Swapping side chains on a minibinder for a STAS/SEC14 domain-containing protein

The target is a STAS/SEC14 domain-containing protein from Plesiocystis pacifica.

Target sequence: MRGEQSGTVVLDWCAPLLLIEWHGLVADMPTLTEYFDALEDTFDALDAAGERCLVLTYSDGEGRPPAHVRRYISERMKASYAQVERIRIAQAMVVLKPGVRTFMKVLGFVDARMRQPMLATMEEGRQWVRETLTAEGLPIPSSLDRPYEPPGAVGT

Starting binder sequence: MRFDLDDIDDNIRAILKLAADEDDDEDDIEDDFEFVLFFLSKGPENNWPLQFLLFIILSNIDS

Co-folded model of the target and the binder:
Amino acid sequence: MRGEQSGTVVLDWCAPLLLIEWHGLVADMPTLTEYFDALEDTFDALDAAGERCLVLTYSDGEGRPPAHVRRYISERMKASYAQVERIRIAQAMVVLKPGVRTFMKVLGFVDARMRQPMLATMEEGRQWVRETLTAEGLPIPSSLDRPYEPPGAVGT
Amino acid sequence: MRFDLDDIDDNIRAILKLAADEDDDEDDIEDDFEFVLFFLSKGPENNWPLQFLLFIILSNIDS
Repeated sequence: MRGEQSGTVVLDWCAPLLLIEWHGLVADMPTLTEYFDALEDTFDALDAAGERCLVLTYSDGEGRPPAHVRRYISERMKASYAQVERIRIAQAMVVLKPGVRTFMKVLGFVDARMRQPMLATMEEGRQWVRETLTAEGLPIPSSLDRPYEPPGAVGT
Repeated sequence: MRFDLDDIDDNIRAILKLAADEDDDEDDIEDDFEFVLFFLSKGPENNWPLQFLLFIILSNIDS
């Protein structure tokens, strides 16, 4: 699997972990629609099975989508927030850009509703997943036994 | 301290203006702001949409 030259989004289900990775700027509306449809299908399946999940979201912070794309993303997230609230056990973010990470941490300090783990590396994020699943008494997926390999590293 | 708990709306608006690029007009920033406030009103313990939305809005901060 080769990554595209522009941004990509990876949705990976490693029960009970949902891994979401944003690499580069994803501003292509068909790609975003496929992502949100796949995400909705995943949550619908968990909902039907009465299952919940842990979410880890990664972003390299490369690029800001144009306003119409941000509105579309916001609208799709608005449509699904109640389902996500039922299904999600906990969530953390891996943010490579330190300025973005710092602003998100500051927001979590001034408003507890915005507080969640903001981590610098995927290894830190994966460690948070292990600790959280252990605390919840849930199985740790075997995919976490190997070092993280970002998309594109495989083809080089 | 750059932020004050009594002025959370003003702090959020200031951050969104800081993150805006030359292609964003005032209506675009206001749309971002209204979506942030919507998710704040909905998420007492679950702010998944808010955190990710702020993430993509703030991507320019380090550029």

All structures and binding effects described here come from computation, and none has been measured.

What happens when Trp48, in the binder's third helix, becomes Leu? The swap is expected to make little difference, so the starting design remains the incumbent. Trp lies against the target's Val84, Arg88 and Gln91. Leu keeps those partners, adds the target's Val55 and hydrogen-bonds to Gln91 through its backbone, suggesting that a smaller hydrophobic group suffices in this design.

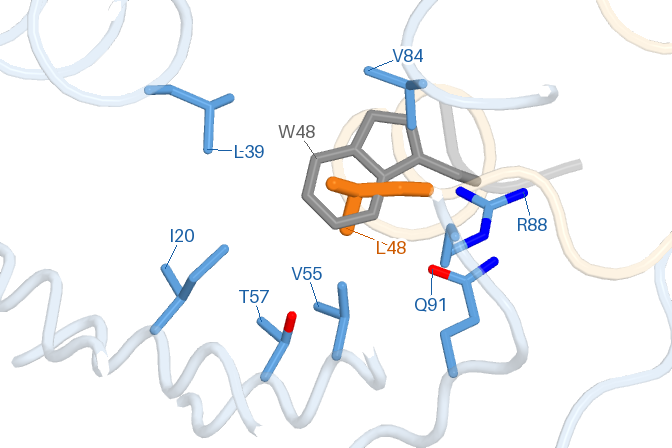
Trp48 to Leu near the target's Val84, Arg88 and Gln91, with the old side chain gray, the new one orange and target residues blue. These views use one predicted model apiece and draw its polar contacts as dashes; the text counts only contacts that most of the models share.

How does the binder take Asp28 to Ser, in its second helix, together with Asn47 to Leu, in the loop after it? No real change is expected, and neither swap is kept. Ser gives up a salt bridge to the target's Arg71. Leu trades a hydrogen bond to the target's Arg113 backbone for contact with its Val55, Val84 and Gln91. The binder shifts position, and gains may simply offset losses.

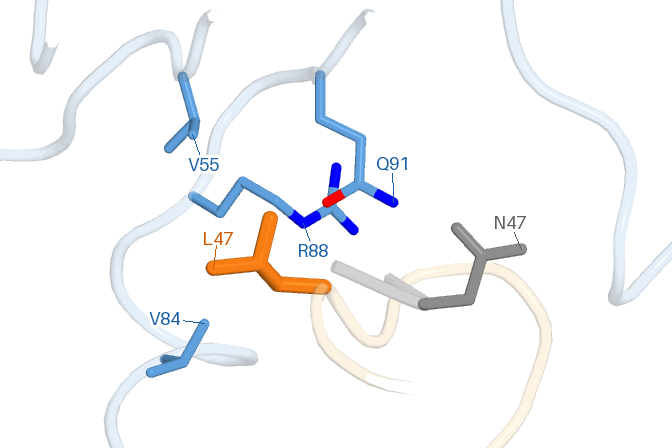
Asn47 to Leu near the target's Val55, Val84, Arg88 and Gln91, with the old binder laid onto the new pose.

Does the length of an acid matter, as in Asp32 to Glu in the binder's second helix? This swap is expected to hurt, and it is dropped. Asp bridges to both Arg64 and Arg70 of the target, whereas Glu holds only Arg70. Although the binder's Asp21 picks up Arg64, the shorter acid seems better placed between the arginines.

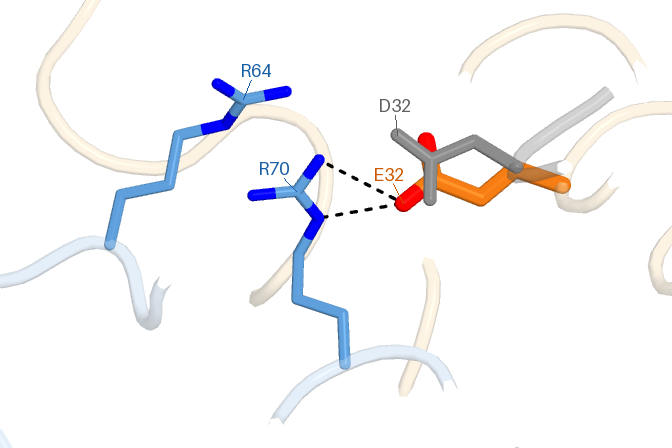
Asp32 to Glu beside the target's Arg64 and Arg70.

What about Leu40 to Tyr, further along that helix? The expected effect is neutral, and Leu stays. Like Leu, Tyr rests against the target's Arg113 and Met114, and it hydrogen-bonds to Asp111 as well as Arg113. The binder's Ile12 loses touch with Met114, which may cancel the benefit.

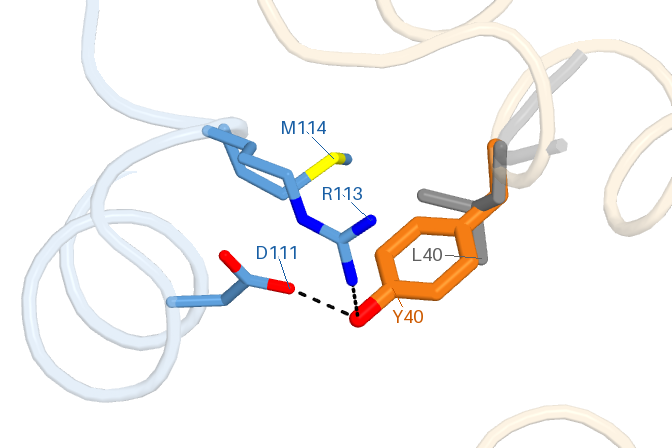
Leu40 to Tyr beside the target's Asp111, Arg113 and Met114.

What comes of pairing Pro44 to Val, in the binder's loop before the third helix, with Gln51 to Asn, within that helix? The pair is expected to help, and this mutant becomes the incumbent. Position 44 only grazes the target either way. Asn still touches the target's Gln116 but loses Gln's hydrogen bonds and its contact with Met104 and Met114. Elsewhere, the binder's Asp21, Phe39 and Asn46 gain the target's Arg64, Tyr81 and Arg88, respectively. The swapped residues' own contacts do not explain the gain, and neither can be credited alone.

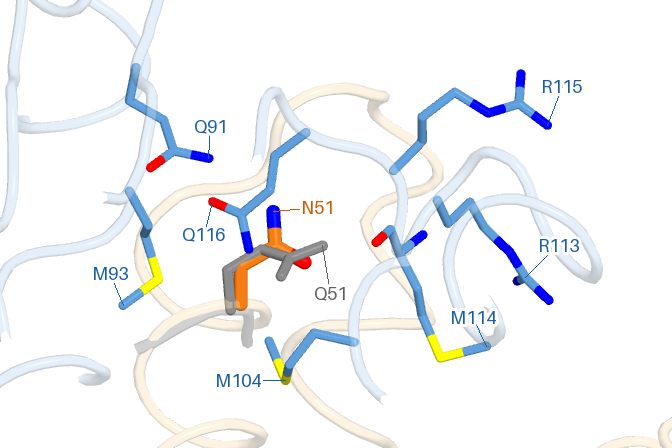
Gln51 to Asn near the target's Met104, Met114 and Gln116.

What does Phe35 to Ser do in the binder's second helix? It is expected to leave binding much as it is, and is not adopted. The ring lies along the target's Arg71, Ser74 and Glu75, while Ser just hydrogen-bonds to Ser74. So polar a surface probably offers a hydrophobic ring little reward.

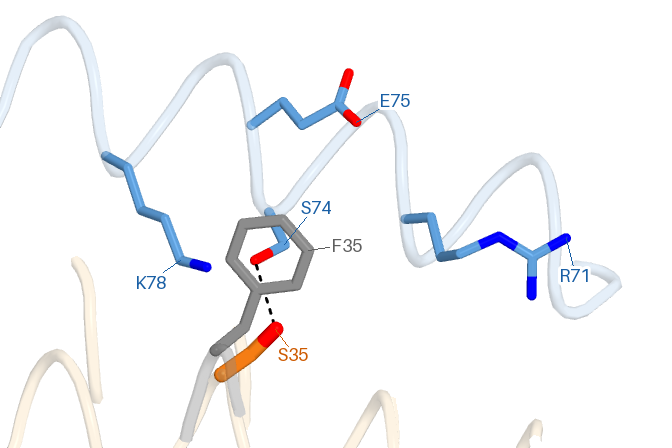
Phe35 to Ser near the target's Arg71, Ser74, Glu75 and Lys78.

How does the binder fare with Ala20 to Glu, in the loop after its first helix, and Phe55 to Glu, in its third? The mutant is expected to hurt badly and is discarded; no reliable bound arrangement emerges for it. Ala20 hardly meets the target, but Phe55 nestles among the target's Met93, Val95, Val100 and Met104. Burying a charge there is the likelier cause, though the swaps are not tested separately.

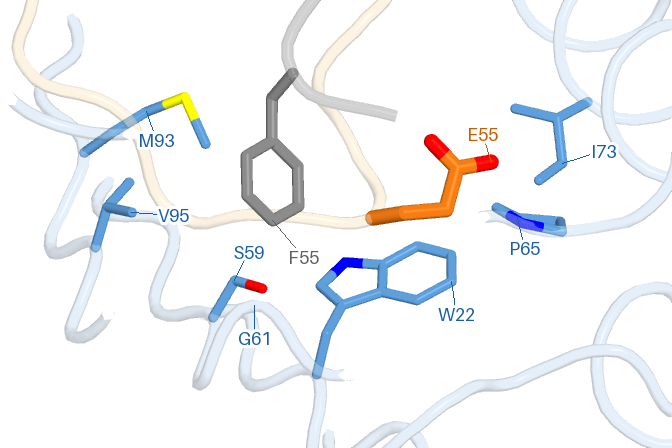
Phe55 to Glu near the target's Met93 and Val95, with the mutant laid onto the earlier design's pose.

What does a hydroxyl do in Phe38 to Tyr, on the binder's second helix? Next to no change is expected, so the incumbent stands. Either ring leans on the target's Lys78, and the hydroxyl finds no hydrogen-bond partner on the target.

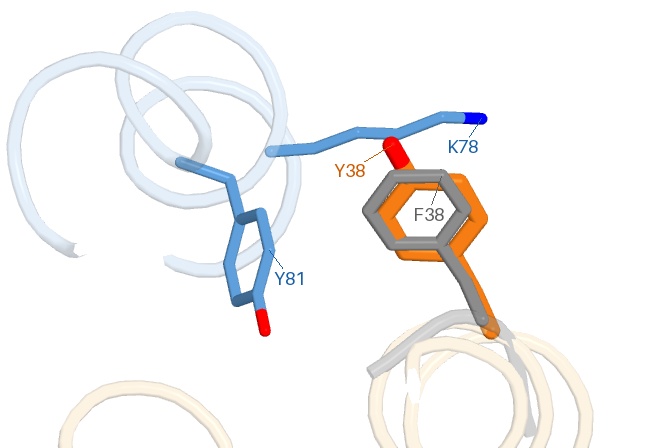
Phe38 to Tyr near the target's Lys78 and Tyr81.

And Lys42 to Gln, at the end of the same helix? This is expected to help, and it is carried forward. Both side chains touch the target's Tyr81, but the binder's neighboring loop gains hydrogen bonds: Asn46 to the backbone of the target's Ala112 and Arg115, and Asn47 to Tyr81. Removing a positive charge near an arginine-rich surface may let the loop settle closer.

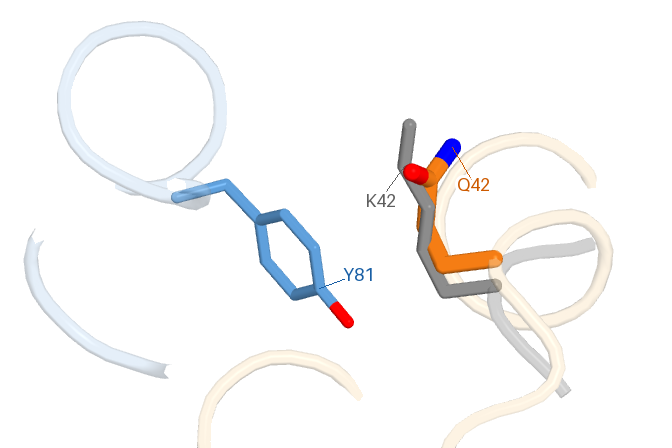
Lys42 to Gln beside the target's Tyr81.

How does the binder's Trp48 to Leu play out in this incumbent? Here it is expected to hurt, and Trp stays. The large ring now also reaches the target's Ile20, Leu39 and Phe43 and hydrogen-bonds to Thr57. Leu does none of this, and the binder's Asn46 loses its new backbone bonds. The swap that was neutral earlier probably costs more because Trp now sits deeper.

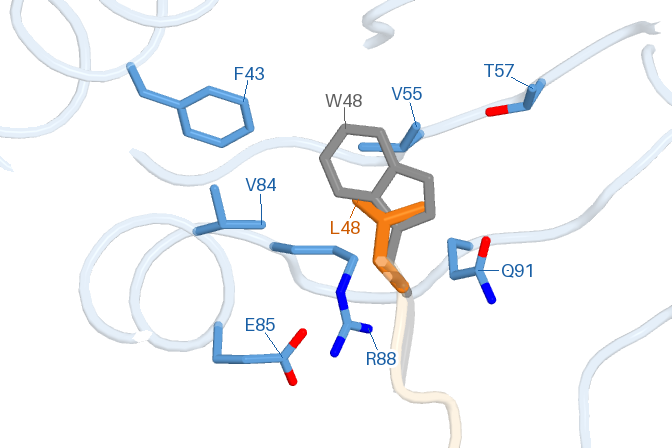
Trp48 to Leu among the target's Phe43, Val55, Thr57, Val84, Arg88 and Gln91.

What follows from Asp21 to Glu in the loop after the binder's first helix, Asp28 to Asn in its second helix, and Ser63 to Glu at its tail? Together they are expected to hurt severely, and all are dropped. Glu21 loses the salt bridge to the target's Arg64, Asn28 loosens from Ala67, and Glu63 only brushes Pro98 and Gly99. The binder's Asp24 also lets go of Arg64 and Arg70, so a disrupted charge network is a plausible cause.

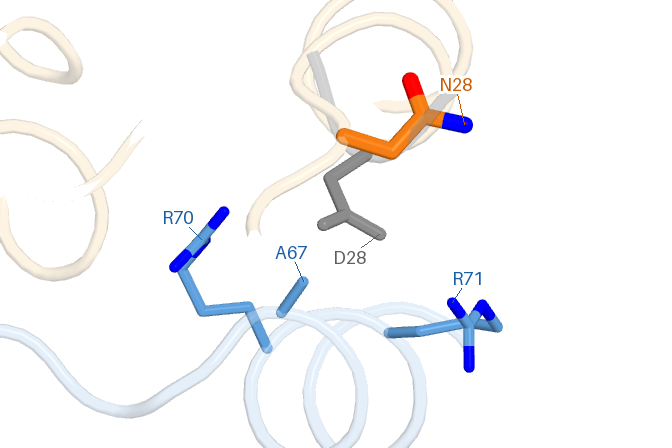
Asp28 to Asn near the target's Ala67, Arg70 and Arg71.

What if the binder's loop residue Asn47 becomes Met while Leu54, in the third helix, becomes Ile? A large loss is expected, leaving the incumbent in place. Met touches the target's Gln91 but lacks Asn's hydrogen bonds to Tyr81 and the Arg113 backbone. Ile keeps the target's Met104 and exchanges Met114 for Met93. The loop's lost bonds may matter, but the blame cannot be divided.

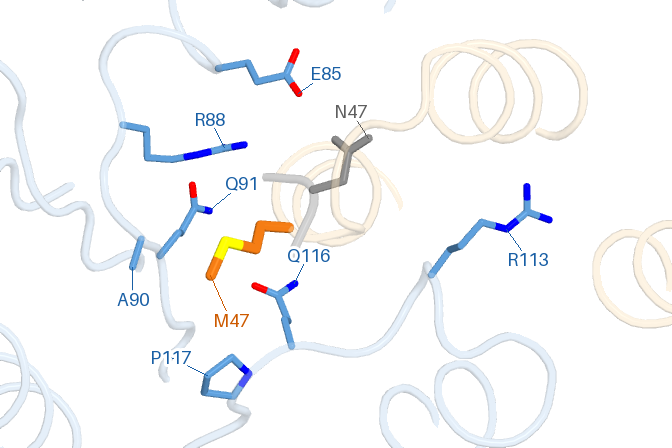
Asn47 to Met near the target's Arg88, Gln91 and Arg113.

How do Asp28 to Glu and Leu53 to Tyr, in the binder's second and third helices, work together? They are expected to hurt a great deal and are not kept. Glu touches the target's Ala67 as Asp does, and Tyr gains a hydrogen bond to Ser74, which Leu only skims. Those contacts do not explain the loss. The bulkier ring may nudge the binder, whose Asp21 loses its bridge to the target's Arg64 and whose Asn46 loses a bond to Arg88.

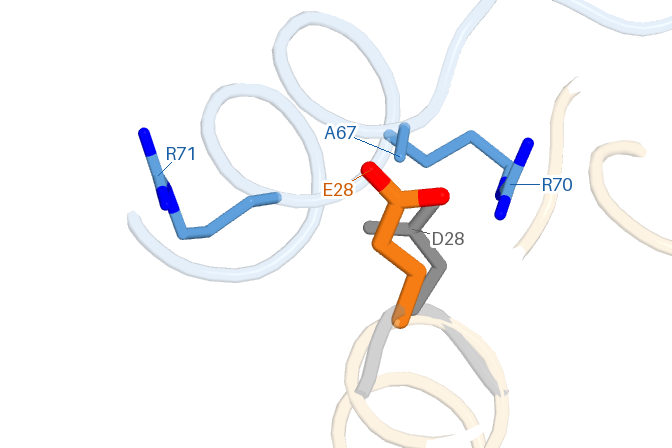
Asp28 to Glu near the target's Ala67, Arg70 and Arg71.

What about Ile8 to Thr in the binder's first helix, with Ala20 to Gly and Glu45 to Asn in its loops? This mutant is expected to hurt heavily and is set aside. Thr gains contact with the target's Asp111, position 20 stays marginal, and Asn loses Glu's contact with Ala112. The binder's Asn46 and Asn47 also lose backbone bonds to the target's Ala112 and Arg113, which points to a loosened loop without singling out a swap.

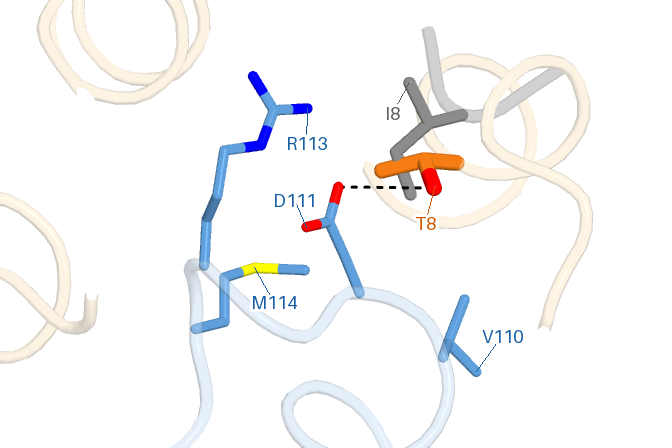
Ile8 to Thr near the target's Val110, Asp111, Arg113 and Met114.

What is the effect of Phe38 to Trp in the binder's second helix, plus Pro49 to Tyr and Phe55 to Val in its third? The combination is expected to help, and it becomes the incumbent. Trp spans the target's Lys78 and Tyr81. Tyr keeps Pro's partners, Met77 and Tyr81, adds the target's Leu39 and Val84, and hydrogen-bonds to Ser80. Val, though smaller than Phe, still meets Met93, Val95, Val100 and Met104. Fuller packing around Tyr81 is a reasonable explanation, but no swap is isolated.

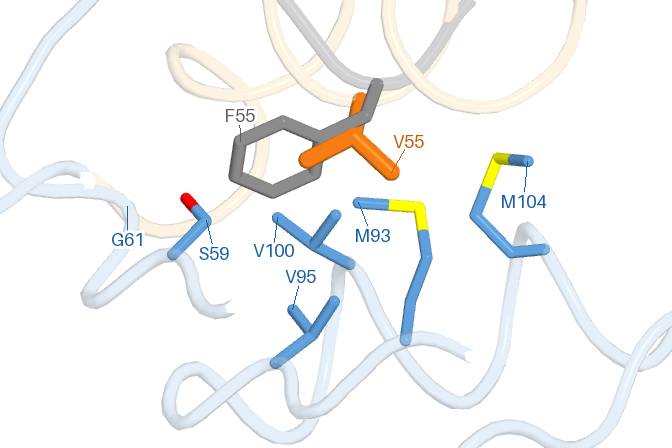
Phe55 to Val among the target's Met93, Val95, Val100 and Met104.

What happens with Tyr49 to Pro, Asn51 to Trp and Ile61 to Met, all in the binder's third helix? The three are expected to hurt sharply, so the incumbent holds. Pro retains only the target's Met77. Trp adds contact with Arg115 but loses Asn's hydrogen bond to the Arg113 backbone, and Met gives up Ile's contact with Phe103. The result fits a useful role for Tyr49, though the other swaps may share the cost.

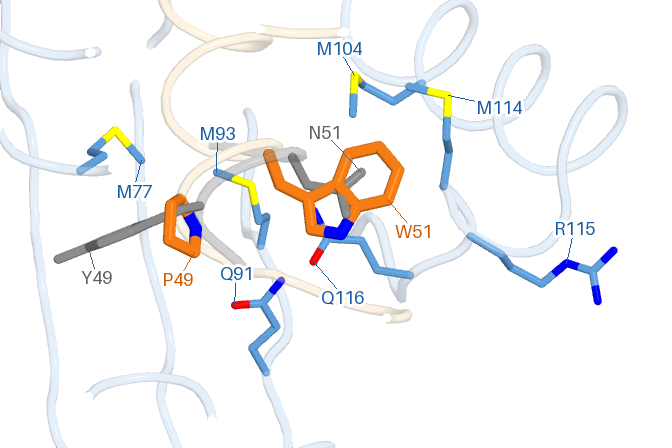
Asn51 to Trp and Tyr49 to Pro near the target's Met77, Met104, Met114 and Gln116.

What about Phe3 to Arg near the binder's start, with Asp32 to Ala and Leu40 to Met in its second helix? A steep decline is expected, and none is retained. Arg leaves the target's hydrophobic Val110, Ala cannot form salt bridges with Arg64 and Arg70, and Met loses Leu's hold on Arg113 and Met114. Any of these could contribute, and the loss at position 32 echoes the Glu mutant.

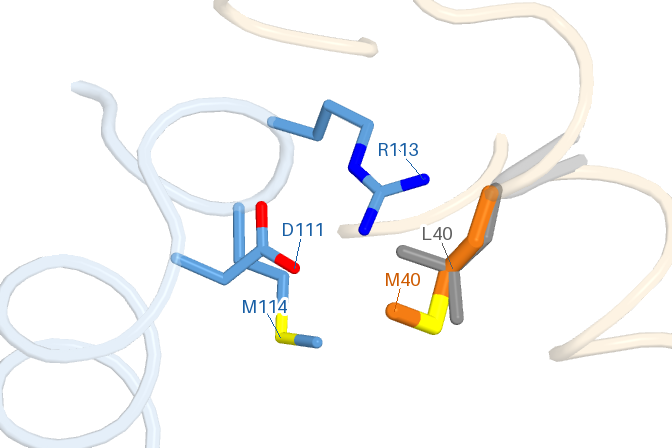
Leu40 to Met near the target's Asp111, Arg113 and Met114.

How much does size matter in Phe39 to Val, on the binder's second helix? This lone swap is expected to hurt greatly, and Phe stays. The ring covers the target's Met77, Lys78 and Tyr81, while Val reaches only Tyr81. Val probably leaves a gap, and its branched side chain is also less suited to a helix.

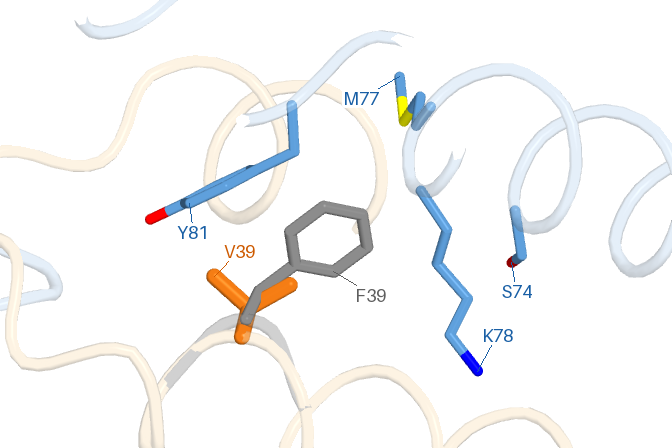
Phe39 to Val near the target's Ser74, Met77, Lys78 and Tyr81.

What does Phe52 to Trp do in the binder's third helix? It is expected to leave things about even and is not taken up. Both rings touch the target's Trp22, Thr57, Met77 and Met93, so the pocket appears to accept extra bulk without rewarding it.

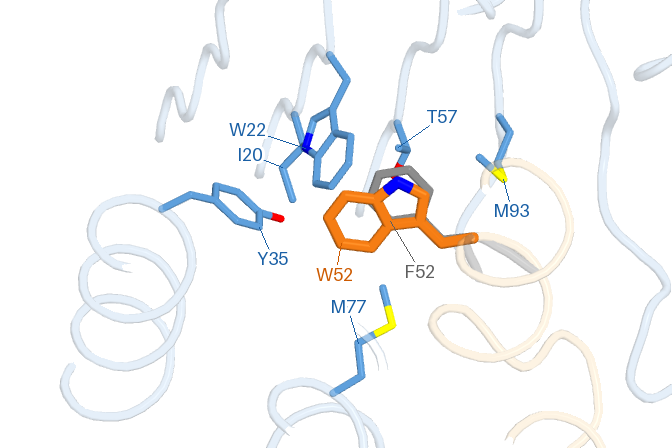
Phe52 to Trp among the target's Trp22, Thr57, Met77 and Met93.

The best design overall carries Phe38 to Trp, Lys42 to Gln, Pro44 to Val, Pro49 to Tyr, Gln51 to Asn and Phe55 to Val. It is predicted to bind far better than the start, with a confidently modelled interface.

Final binder sequence: MRFDLDDIDDNIRAILKLAADEDDDEDDIEDDFEFVLWFLSQGVENNWYLNFLLVIILSNIDS

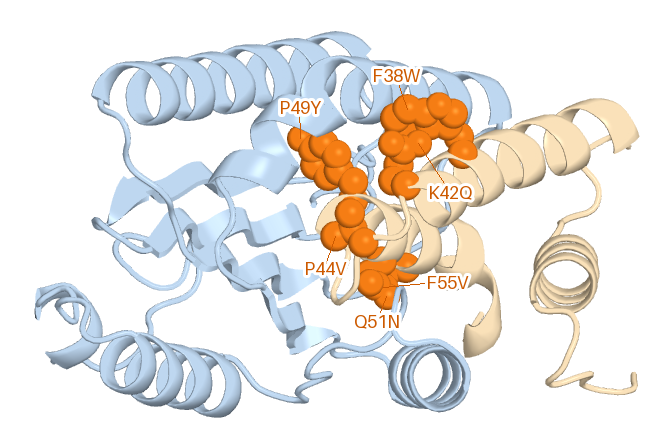
The final complex, with the target pale blue, the binder pale orange and side chains that differ from the start shown as orange spheres.

What, then, does this target want from a binder? The predictions favor a hydrophobic center carried by the binder's second and third helices. Phe39 covers the target's Met77, Lys78 and Tyr81, Trp48 reaches toward its Ile20 and Phe43, and Phe or Trp at 52 lies against its Trp22. A nonpolar residue at binder position 55 suits the patch around the target's Met93 and Val100. The binder's Tyr49 and Trp38 look useful, though they improve the design only as tested together with Val55.

Around that center, the predictions favor acids facing the target's Arg64, Arg70 and Arg71, especially the binder's short Asp32. They also favor neutral Gln over Lys at binder position 42, and a loop whose Asn46 and Asn47 hydrogen-bond to the target's backbone near Arg113. Binder position 35 tolerates Ser, and 40 tolerates Tyr. The changes to avoid are shrinking Phe39 or a deeply seated Trp48, lengthening Asp32 and, on the evidence of combined swaps, placing a charge at 55 or disturbing the salt bridges and loop bonds.